# Side-chain substitutions in a minibinder for a probable nicotinate-nucleotide adenylyltransferase

The target is a probable nicotinate-nucleotide adenylyltransferase from Thermodesulfobacteriaceae.

Target sequence: MDKSELKKFGILGGTFDPPHLAHLRIAEEVRENWELDKVFFIPAGIPPHKKEGSFSSFEDRLQMVKLAIEGNPYFEVLDIERVIIPSYTLKTLQRLKEIYPESEKYLIIGWDSFCEFETWWNYEEFLDYTNIIVVPRGIKDWDSALGYFHNKIRELWKDNDKALKKVFFGKTTLFDISSTLIRKLVSQKRSIRYLVPEKVYWYIKEKGLYR

Starting binder: MRRSDRDDARDEAIRRYYLSLLNRLISSPGYYREEGRRAYQRFLYEYYSAEDRMEERRRRRRRR

This is the structural model for those sequences.
């Protein structure tokens, strides 16, 4: 990859166990609306708050993301969290700053993650490494969401002026699809077609994942 | 204090007004253009200014 051509990129972290259409829709809309050159999908090495062995191998999750994003020239998967244990997002951001020191970075997170952002390792330092786009996945009370969003920003970061210029609300189309639902459906011998890309569907089936 | 009650009511109306503008703006394509981003920042400034005035009056009342 030509590092000198990459000016703005998105970062979508997750377990991706499996990746699904909601992940892809969010990434594409954020890419388009923020005019990003690329969105990096970054599977977690060992997901925080999960026991080892309670999730598919890193190699399976990495391969499923590769299949999911195939054909989109704006999407790329990175394996850099394979060796970051535990998978703290700030460490990933520090690594990305070493690789892409001049790029504007946009971390993409859901509403639930934003509401619990103070539980993230060294959350106060994030804005030294990235902008943050909060997507509305997980919002239950839309009427109060934007007020809560801005008040939370002021609570999380003492330099309010900096934070209000680097943390954005990014309204996106929402699909009510989760990896938990997909894993449950497979365990129940129910179809997951059209919840995941077709190549991911076949990968899950052929590897016998989630059964 | 009657003036304090009118000031709180006025600032609450301002707060609600600008929050409604913010909600409408984020749902429009204009949000992603420079003019929309400037409007967003201006509405947010007015929203916080009203909240900050109401909170300062609450602090003064509690100190008594």
């Amino acid at each position: 990859m030509d590092k000198s051509e990459l000016k703005k990129f998105g970062i979508l972290g997750g377990t991706f166990d499996p990746p699904h259409l909601a992940h892809l829709r969010i990434a594409e809309e954020v890419r388009e609306n923020w005019e990003l050159d690329k969105v990096f999908f970054i599977p977690a090495g060992i997901p925080p708050h999960k026991k080892e062995g309670s999730f598919s191998s890193f190699e399976d999750r990495l391969q499923m993301v590769k299949l999911a994003i195939e054909g989109n020239p704006y999407f790329e998967v990175l394996d850099i969290e394979r060796v970051i244990i535990p998978s703290y997002t700030l460490k990933t951001l520090q690594r990305l700053k070493e690789i892409y020191p001049e790029s504007e970075k946009y971390l993409i997170i859901g509403w639930d993650s934003f509401c619990e952002f103070e539980t993230w390792w060294n959350y106060e330092e994030f804005l030294d490494y990235t902008n943050i786009i909060v997507v509305p996945r997980g919002i239950k009370d839309w009427d109060s969401a934007l007020g809560y969003f801005h008040n939370k920003i002021r609570e999380l970061w003492k330099d309010n002026d900096k934070a209000l210029k680097k943390v954005f609300f990014g309204k996106t189309t929402l699909f009510d699809i989760s990896s938990t639902l997909i894993r449950k459906l497979v365990s129940q011998k129910r179809s997951i077609r059209y919840l995941v890309p077709e190549k991911v569907y076949w990968y899950i089936k052929e590897k016998g994942l989630y059964r | 204090m009657r003036r304090s009650d009118r000031d709180d009511a006025r600032d609450e109306a301002i707060r609600r007004y600008y929050l409604s503008l913010l909600n409408r703006l984020i749902s429009s394509p204009g949000y992603y253009r420079e003019e929309g981003r400037r409007a967003y920042q201006r509405f947010l400034y007015e929203y916080y200014s009203a909240e900050d005035r109401m909170e300062e009056r609450r602090r003064r009342r509690r100190r008594r």

All structures and binding effects described here are computed predictions, not measurements.

## The two helices and their connecting loop

In the starting binder, our first running best, Ile26 rests against target Leu146 and Phe169, Tyr32 against target Asn33 and Trp34, and Tyr40 hydrogen-bonds to target His150. Suppose I26L/Y32R/Y40D were introduced. What would happen to binding?

Prediction: It would probably weaken. The candidate cannot be placed reliably. Replacing two aromatic rings with charges may be costly, but no substitution is isolated.

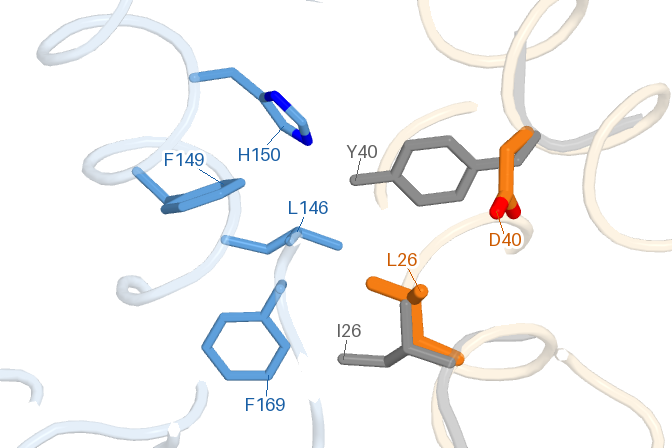
I26L and Y40D near target Leu146, His150 and Phe169, overlaid on the earlier pose, with old side chains gray, new ones orange and target residues blue. In every panel, a dashed line is a polar contact in that particular model; some don't hold up in repeat predictions, and the text doesn't count them.

Besides Tyr32 in the loop, Y32M/Q41D/Y47H changes two second-helix residues: Gln41, which grazes target Lys165, and Tyr47, which grazes target Gly147 and Asn151. True or false: this candidate binds less well than the running best.

Prediction: True, it binds less well. Its position is uncertain, so contacts cannot identify the cause.

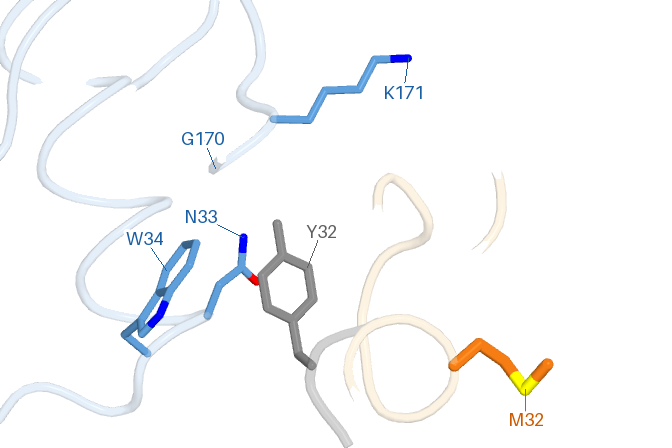
Y32M near target Asn33 and Trp34, overlaid on the earlier pose.

Binder Asp52 forms a salt bridge with target Arg154. Is I26F/Y40L/D52K, which also alters the contacts with target Leu146, Phe169 and His150, likely to harm binding?

Prediction: Yes, likely harmful. No dependable pose emerges. Lysine might repel Arg154, though either other substitution could contribute.

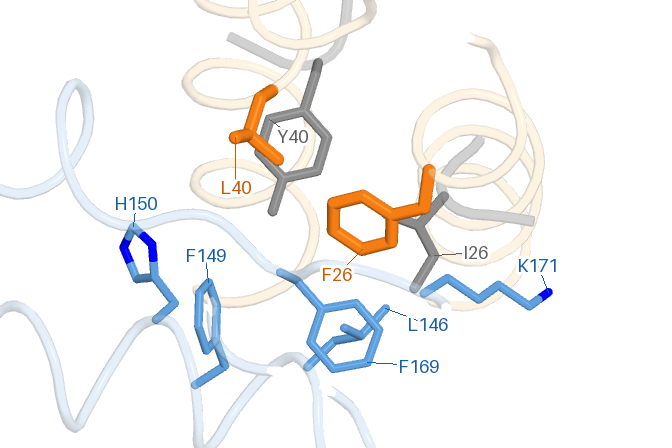
I26F and Y40L near target Leu146, His150 and Phe169.

If you tried Y40L/D52E, changing the partners of target His150 and Arg154, what would you anticipate?

Prediction: A decline, again without a reliable pose. Glutamate keeps the negative charge, so suspicion falls on the lost Tyr40 hydrogen bond, although the longer acid might also fit poorly.

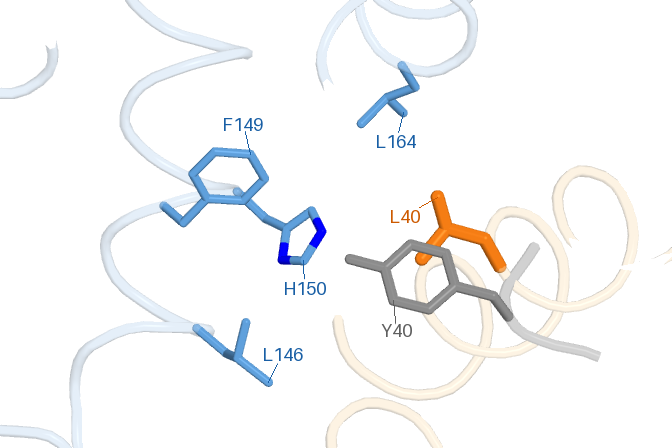
Y40L near target Phe149 and His150.

Binder Leu22 brushes target Leu146, Tyr32 lies against target Asn33 and Trp34, and Arg37 has no steady partner. Can L22V/Y32M/R37W out-bind the running best?

Prediction: No, it falls short, and its placement is unresolved. Every candidate lacking Tyr32 has lost so far, but each has other changes too.

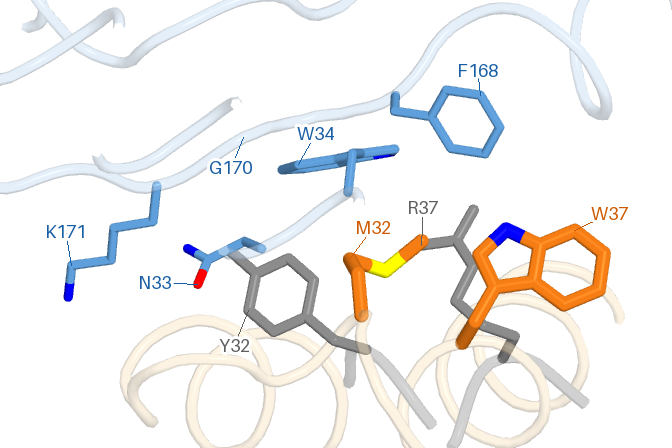
Y32M and R37W near target Asn33, Trp34 and Phe168.

## Around target Asp161, Trp34 and Arg154

Tyr45, on the binder's second helix, makes no lasting target contact. Suppose Y45R were introduced. How would binding respond?

Prediction: It would likely improve greatly. Arg45 forms a salt bridge with target Asp161 and lies against Leu164, while binder Ile26 gains contact with target Lys171. Arginine probably suits this spot because its charged tip meets the acid while its hydrocarbon stem covers the leucine. This candidate becomes the running best.

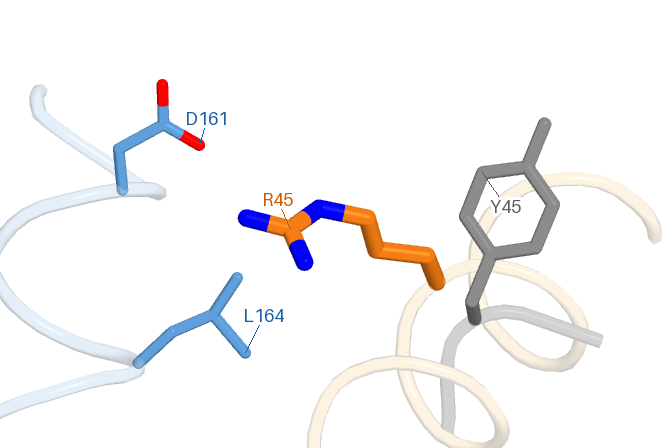
Y45R with target Asp161 and Leu164.

Binder Asn23 sits against target Leu146, and Arg45 now engages target Asp161 and Leu164. True or false: with N23I/R45P, the binder no longer matches the running best.

Prediction: True, it binds far less well, with no trustworthy pose. Proline cannot make the salt bridge and tends to disrupt helices, a plausible cause, though N23I may share the blame.

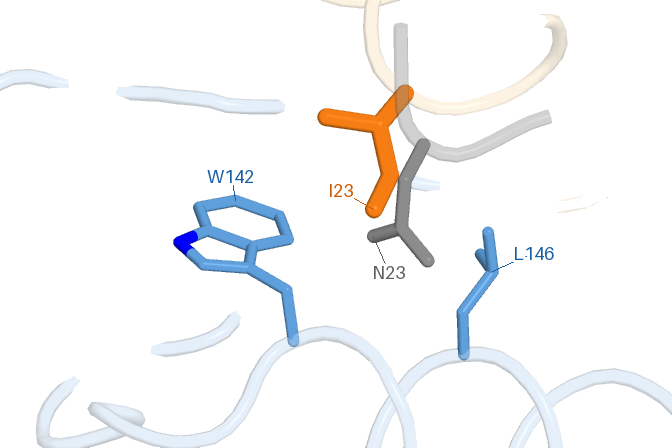
N23I near target Trp142 and Leu146.

In the running best, Tyr32 hydrogen-bonds to target Asn33 and nestles against it and Trp34. Is Y32T likely to be harmful?

Prediction: Yes, likely very harmful. Threonine still touches both residues and hydrogen-bonds to the Asn33 backbone, so the contacts alone do not explain the loss. A small side chain may cover Trp34 less fully than a ring does.

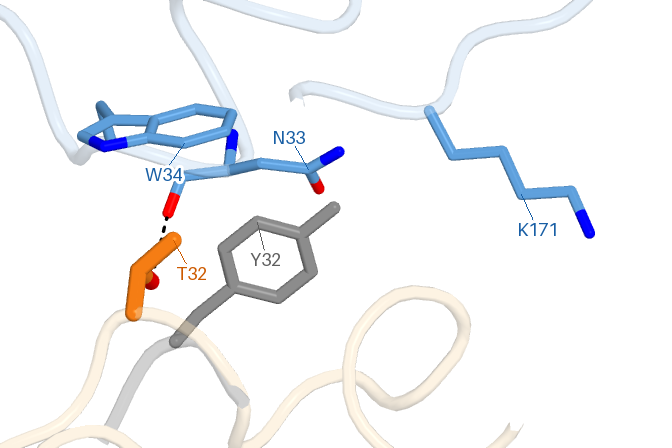
Y32T beside target Asn33 and Trp34.

Binder Tyr48 hydrogen-bonds to the backbone of target His150 and leans on His150 and Arg154. If you tried Y48E, what would you expect?

Prediction: A decline. Glutamate only skims target His150, Arg154 and Asn160, the hydrogen bond goes, and binder Leu19 loses target Leu146. Despite the nearby positive charge, this site apparently prefers a broad ring to an acid.

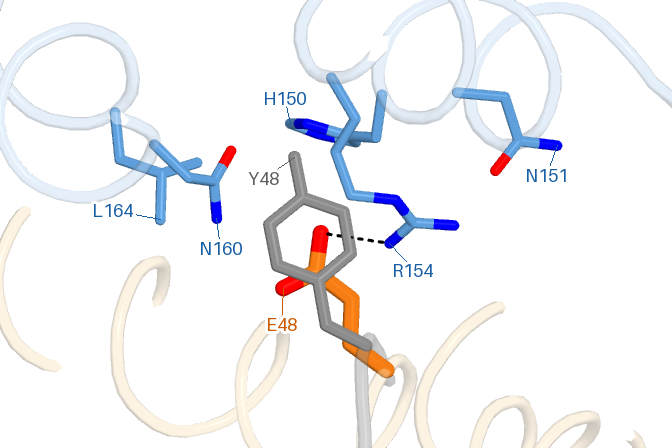
Y48E near target His150, Arg154 and Asn160.

## Around target His150 and Leu146

Binder Arg37 now lightly touches target Trp34 and Phe168, while Leu44 sits against target His150 and Leu164. Can R37K/L44M out-bind the running best?

Prediction: No, it falls far short. Met44 keeps both neighbors, but Lys37 has no steady partner. Binder Ile26 loses target Lys171, while Glu51 gains a salt bridge to target Arg154. These modest shifts do not account for so large a drop.

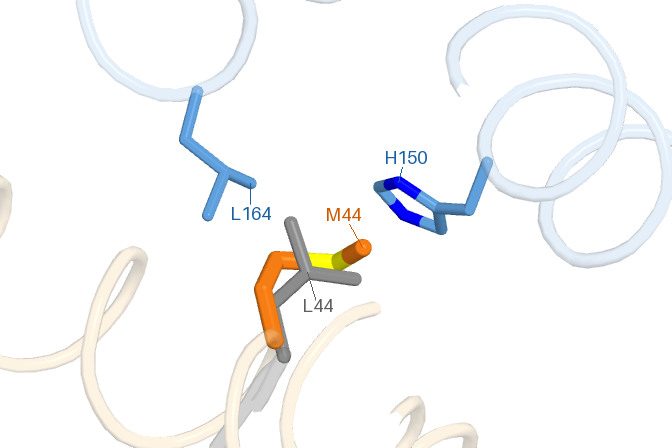
L44M with target His150 and Leu164.

Binder Leu22 makes glancing contact with target Leu146 and His150. Suppose L22M/L44V were introduced, again changing the residue against His150 and Leu164. What would happen?

Prediction: Binding would likely improve greatly. Both new residues keep their predecessors' contacts, and binder Tyr47 settles against target Gly147 and Asn151, hydrogen-bonding to the Gly147 backbone. The smaller valine may let the helix sit closer, but its effect cannot be separated from that of Met22. Both are carried forward in the new running best.

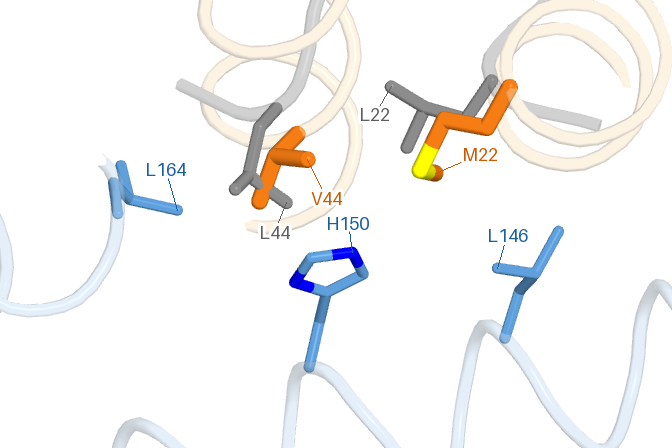
L44V and L22M near target Leu146, His150 and Leu164.

Leu19, on the binder's first helix, contacts target Asp143 and Leu146. True or false: L19K leaves the binder weaker than the running best.

Prediction: True, much weaker. Lysine hydrogen-bonds to the Asp143 backbone but forms no salt bridge and gives up Leu146. Binder Tyr47 also loses its hydrogen bonds. Hydrophobic cover for Leu146 seems to matter more here than a charge near Asp143.

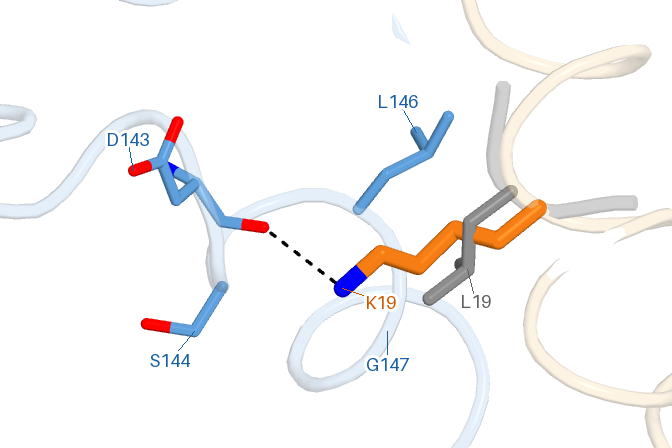
L19K near target Asp143 and Leu146.

## Around target Asn151, Asn33 and Leu164

Binder Tyr47 rests on target Gly147 and Asn151 and hydrogen-bonds to both. Is Y47T likely to harm binding?

Prediction: No, likely neutral. Threonine makes no steady contact, but binder Tyr31, Gln41 and Glu51 gain contacts with target Phe169, Leu164 and Arg154, respectively, which may compensate. Tyr47 thus looks dispensable, though the running best stays unchanged.

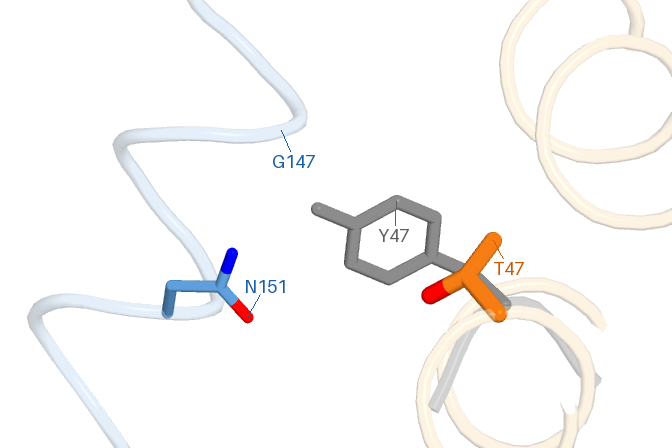
Y47T near target Gly147 and Asn151.

If you tried Y32E, replacing the loop tyrosine that hydrogen-bonds to target Asn33 and touches Trp34, what would you anticipate?

Prediction: A decline. Glutamate still touches Asn33 but loses the hydrogen bond and Trp34. Together with the threonine result, this suggests that the site favors an aromatic ring.

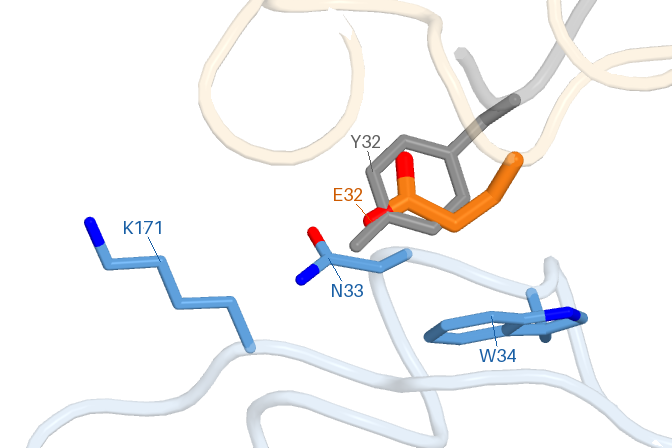
Y32E beside target Asn33 and Trp34.

Binder Tyr40 lies against target His150 and hydrogen-bonds to it, while Gln41 brushes target Leu164 and Lys165. Can Y40W/Q41T out-bind the running best?

Prediction: No, it falls far short. Trp40 touches His150 without the hydrogen bond, Thr41 only grazes Leu164, and binder Arg45 slips off Leu164. The tyrosine hydroxyl may be important, although position 40 is never changed alone.

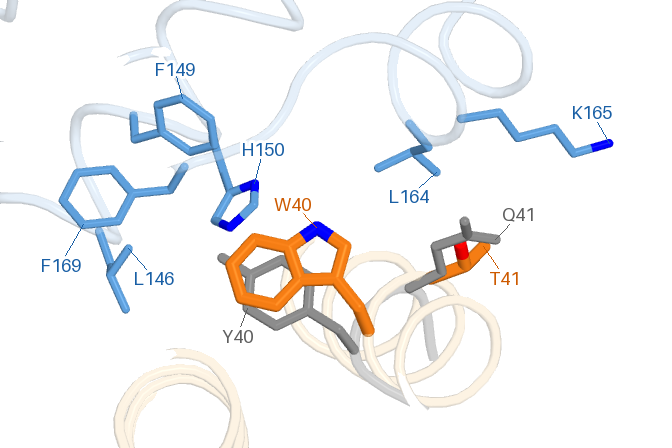
Y40W and Q41T near target His150, Leu164 and Lys165.

## Around target Asp143, Gly147 and Arg154

Binder Asn23 now hydrogen-bonds to target Asp143 and touches Leu146. Tyr47 engages target Gly147 and Asn151, and Tyr48 meets target His150, Arg154 and Asn160. Suppose N23R/Y47F/Y48W were introduced. What would happen to binding?

Prediction: It would likely improve. Arg23 forms a salt bridge with Asp143 and reaches target Trp142. Phe47 keeps the ring contacts without hydrogen bonds. Trp48 retains the hydrogen bond to the His150 backbone and extends to target Leu164. Charge pairing and a larger ring may both help, but neither is isolated. All three substitutions enter the running best.

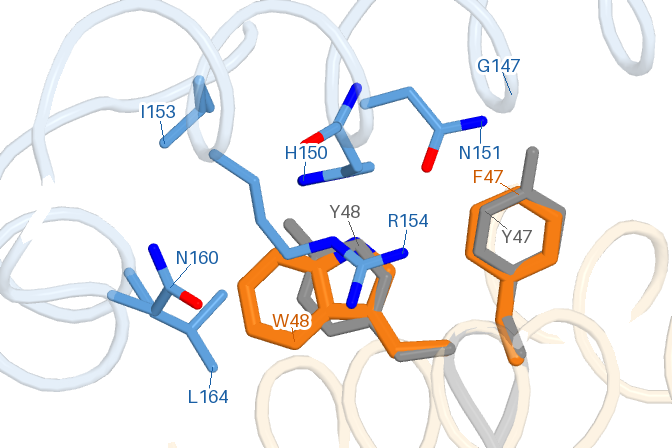
Y48W and Y47F among target Gly147, His150, Asn151, Arg154 and Leu164.

Binder Leu19 contacts target Asp143 and Leu146, Arg45 engages Asp161 and Leu164, and Phe47 covers Gly147 and Asn151. True or false: with L19K/R45I/F47D, the binder no longer matches the running best.

Prediction: True, it binds far less well and cannot be placed with confidence. L19K has already proved costly alone in the predictions, and isoleucine cannot pair with Asp161. The share due to F47D is unknown.

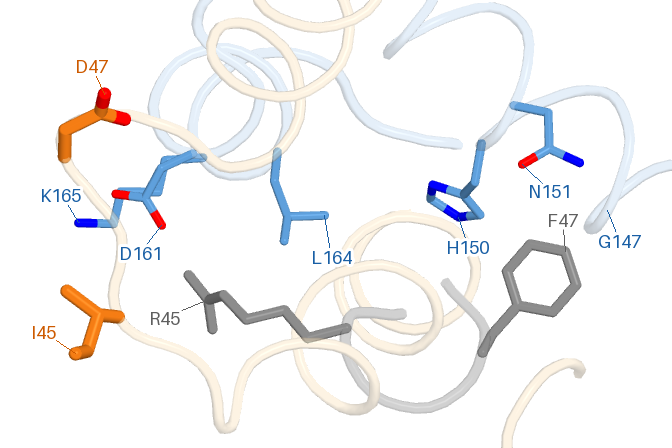
R45I and F47D near target Gly147, Asn151, Asp161 and Leu164, overlaid on the earlier pose.

## What the target wants

The best design overall carries L22M/N23R/L44V/Y45R/Y47F/Y48W. It has a confidently modelled interface and is predicted to bind far better than the start.

Final binder: MRRSDRDDARDEAIRRYYLSLMRRLISSPGYYREEGRRAYQRFVREFWSAEDRMEERRRRRRRR

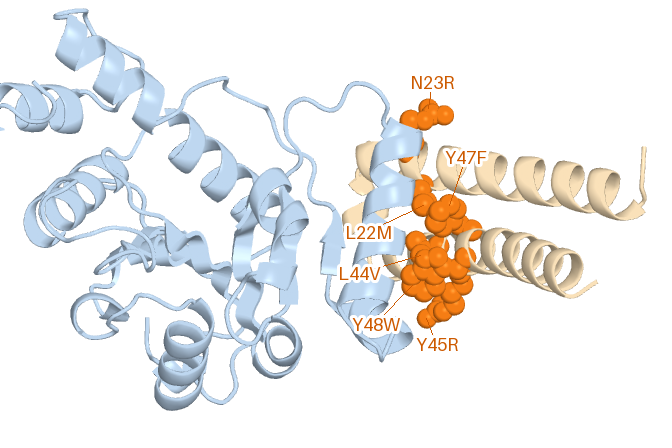
The final complex, with the target pale blue, the binder pale orange and side chains that differ from the start as orange spheres.

The predictions favor nonpolar residues over target Leu146, supplied by binder Leu19 and Ile26, and a loop tyrosine at 32 against target Asn33 and Trp34. Binder Ser27 and Tyr31 hydrogen-bond to target Lys171 and the Phe169 backbone, but neither is varied.

Around target His150 and Leu164, they favor Tyr40 with its hydroxyl, a compact hydrophobic residue at 44 and a large aromatic at 48. Support for Tyr40, Val44, Trp48 and Met22 comes only from combined substitutions. Position 47 is more tolerant, accepting threonine and, in combination, phenylalanine.

Complementary charges complete the modelled interface. Arg45 opposite target Asp161 has the clearest support, joined by Arg23 opposite target Asp143 and Asp52 opposite target Arg154. The predictions argue against lysine at 19, threonine or glutamate at 32, glutamate at 48 and, less directly, proline at 45: a new polar group is a poor trade when it costs good packing.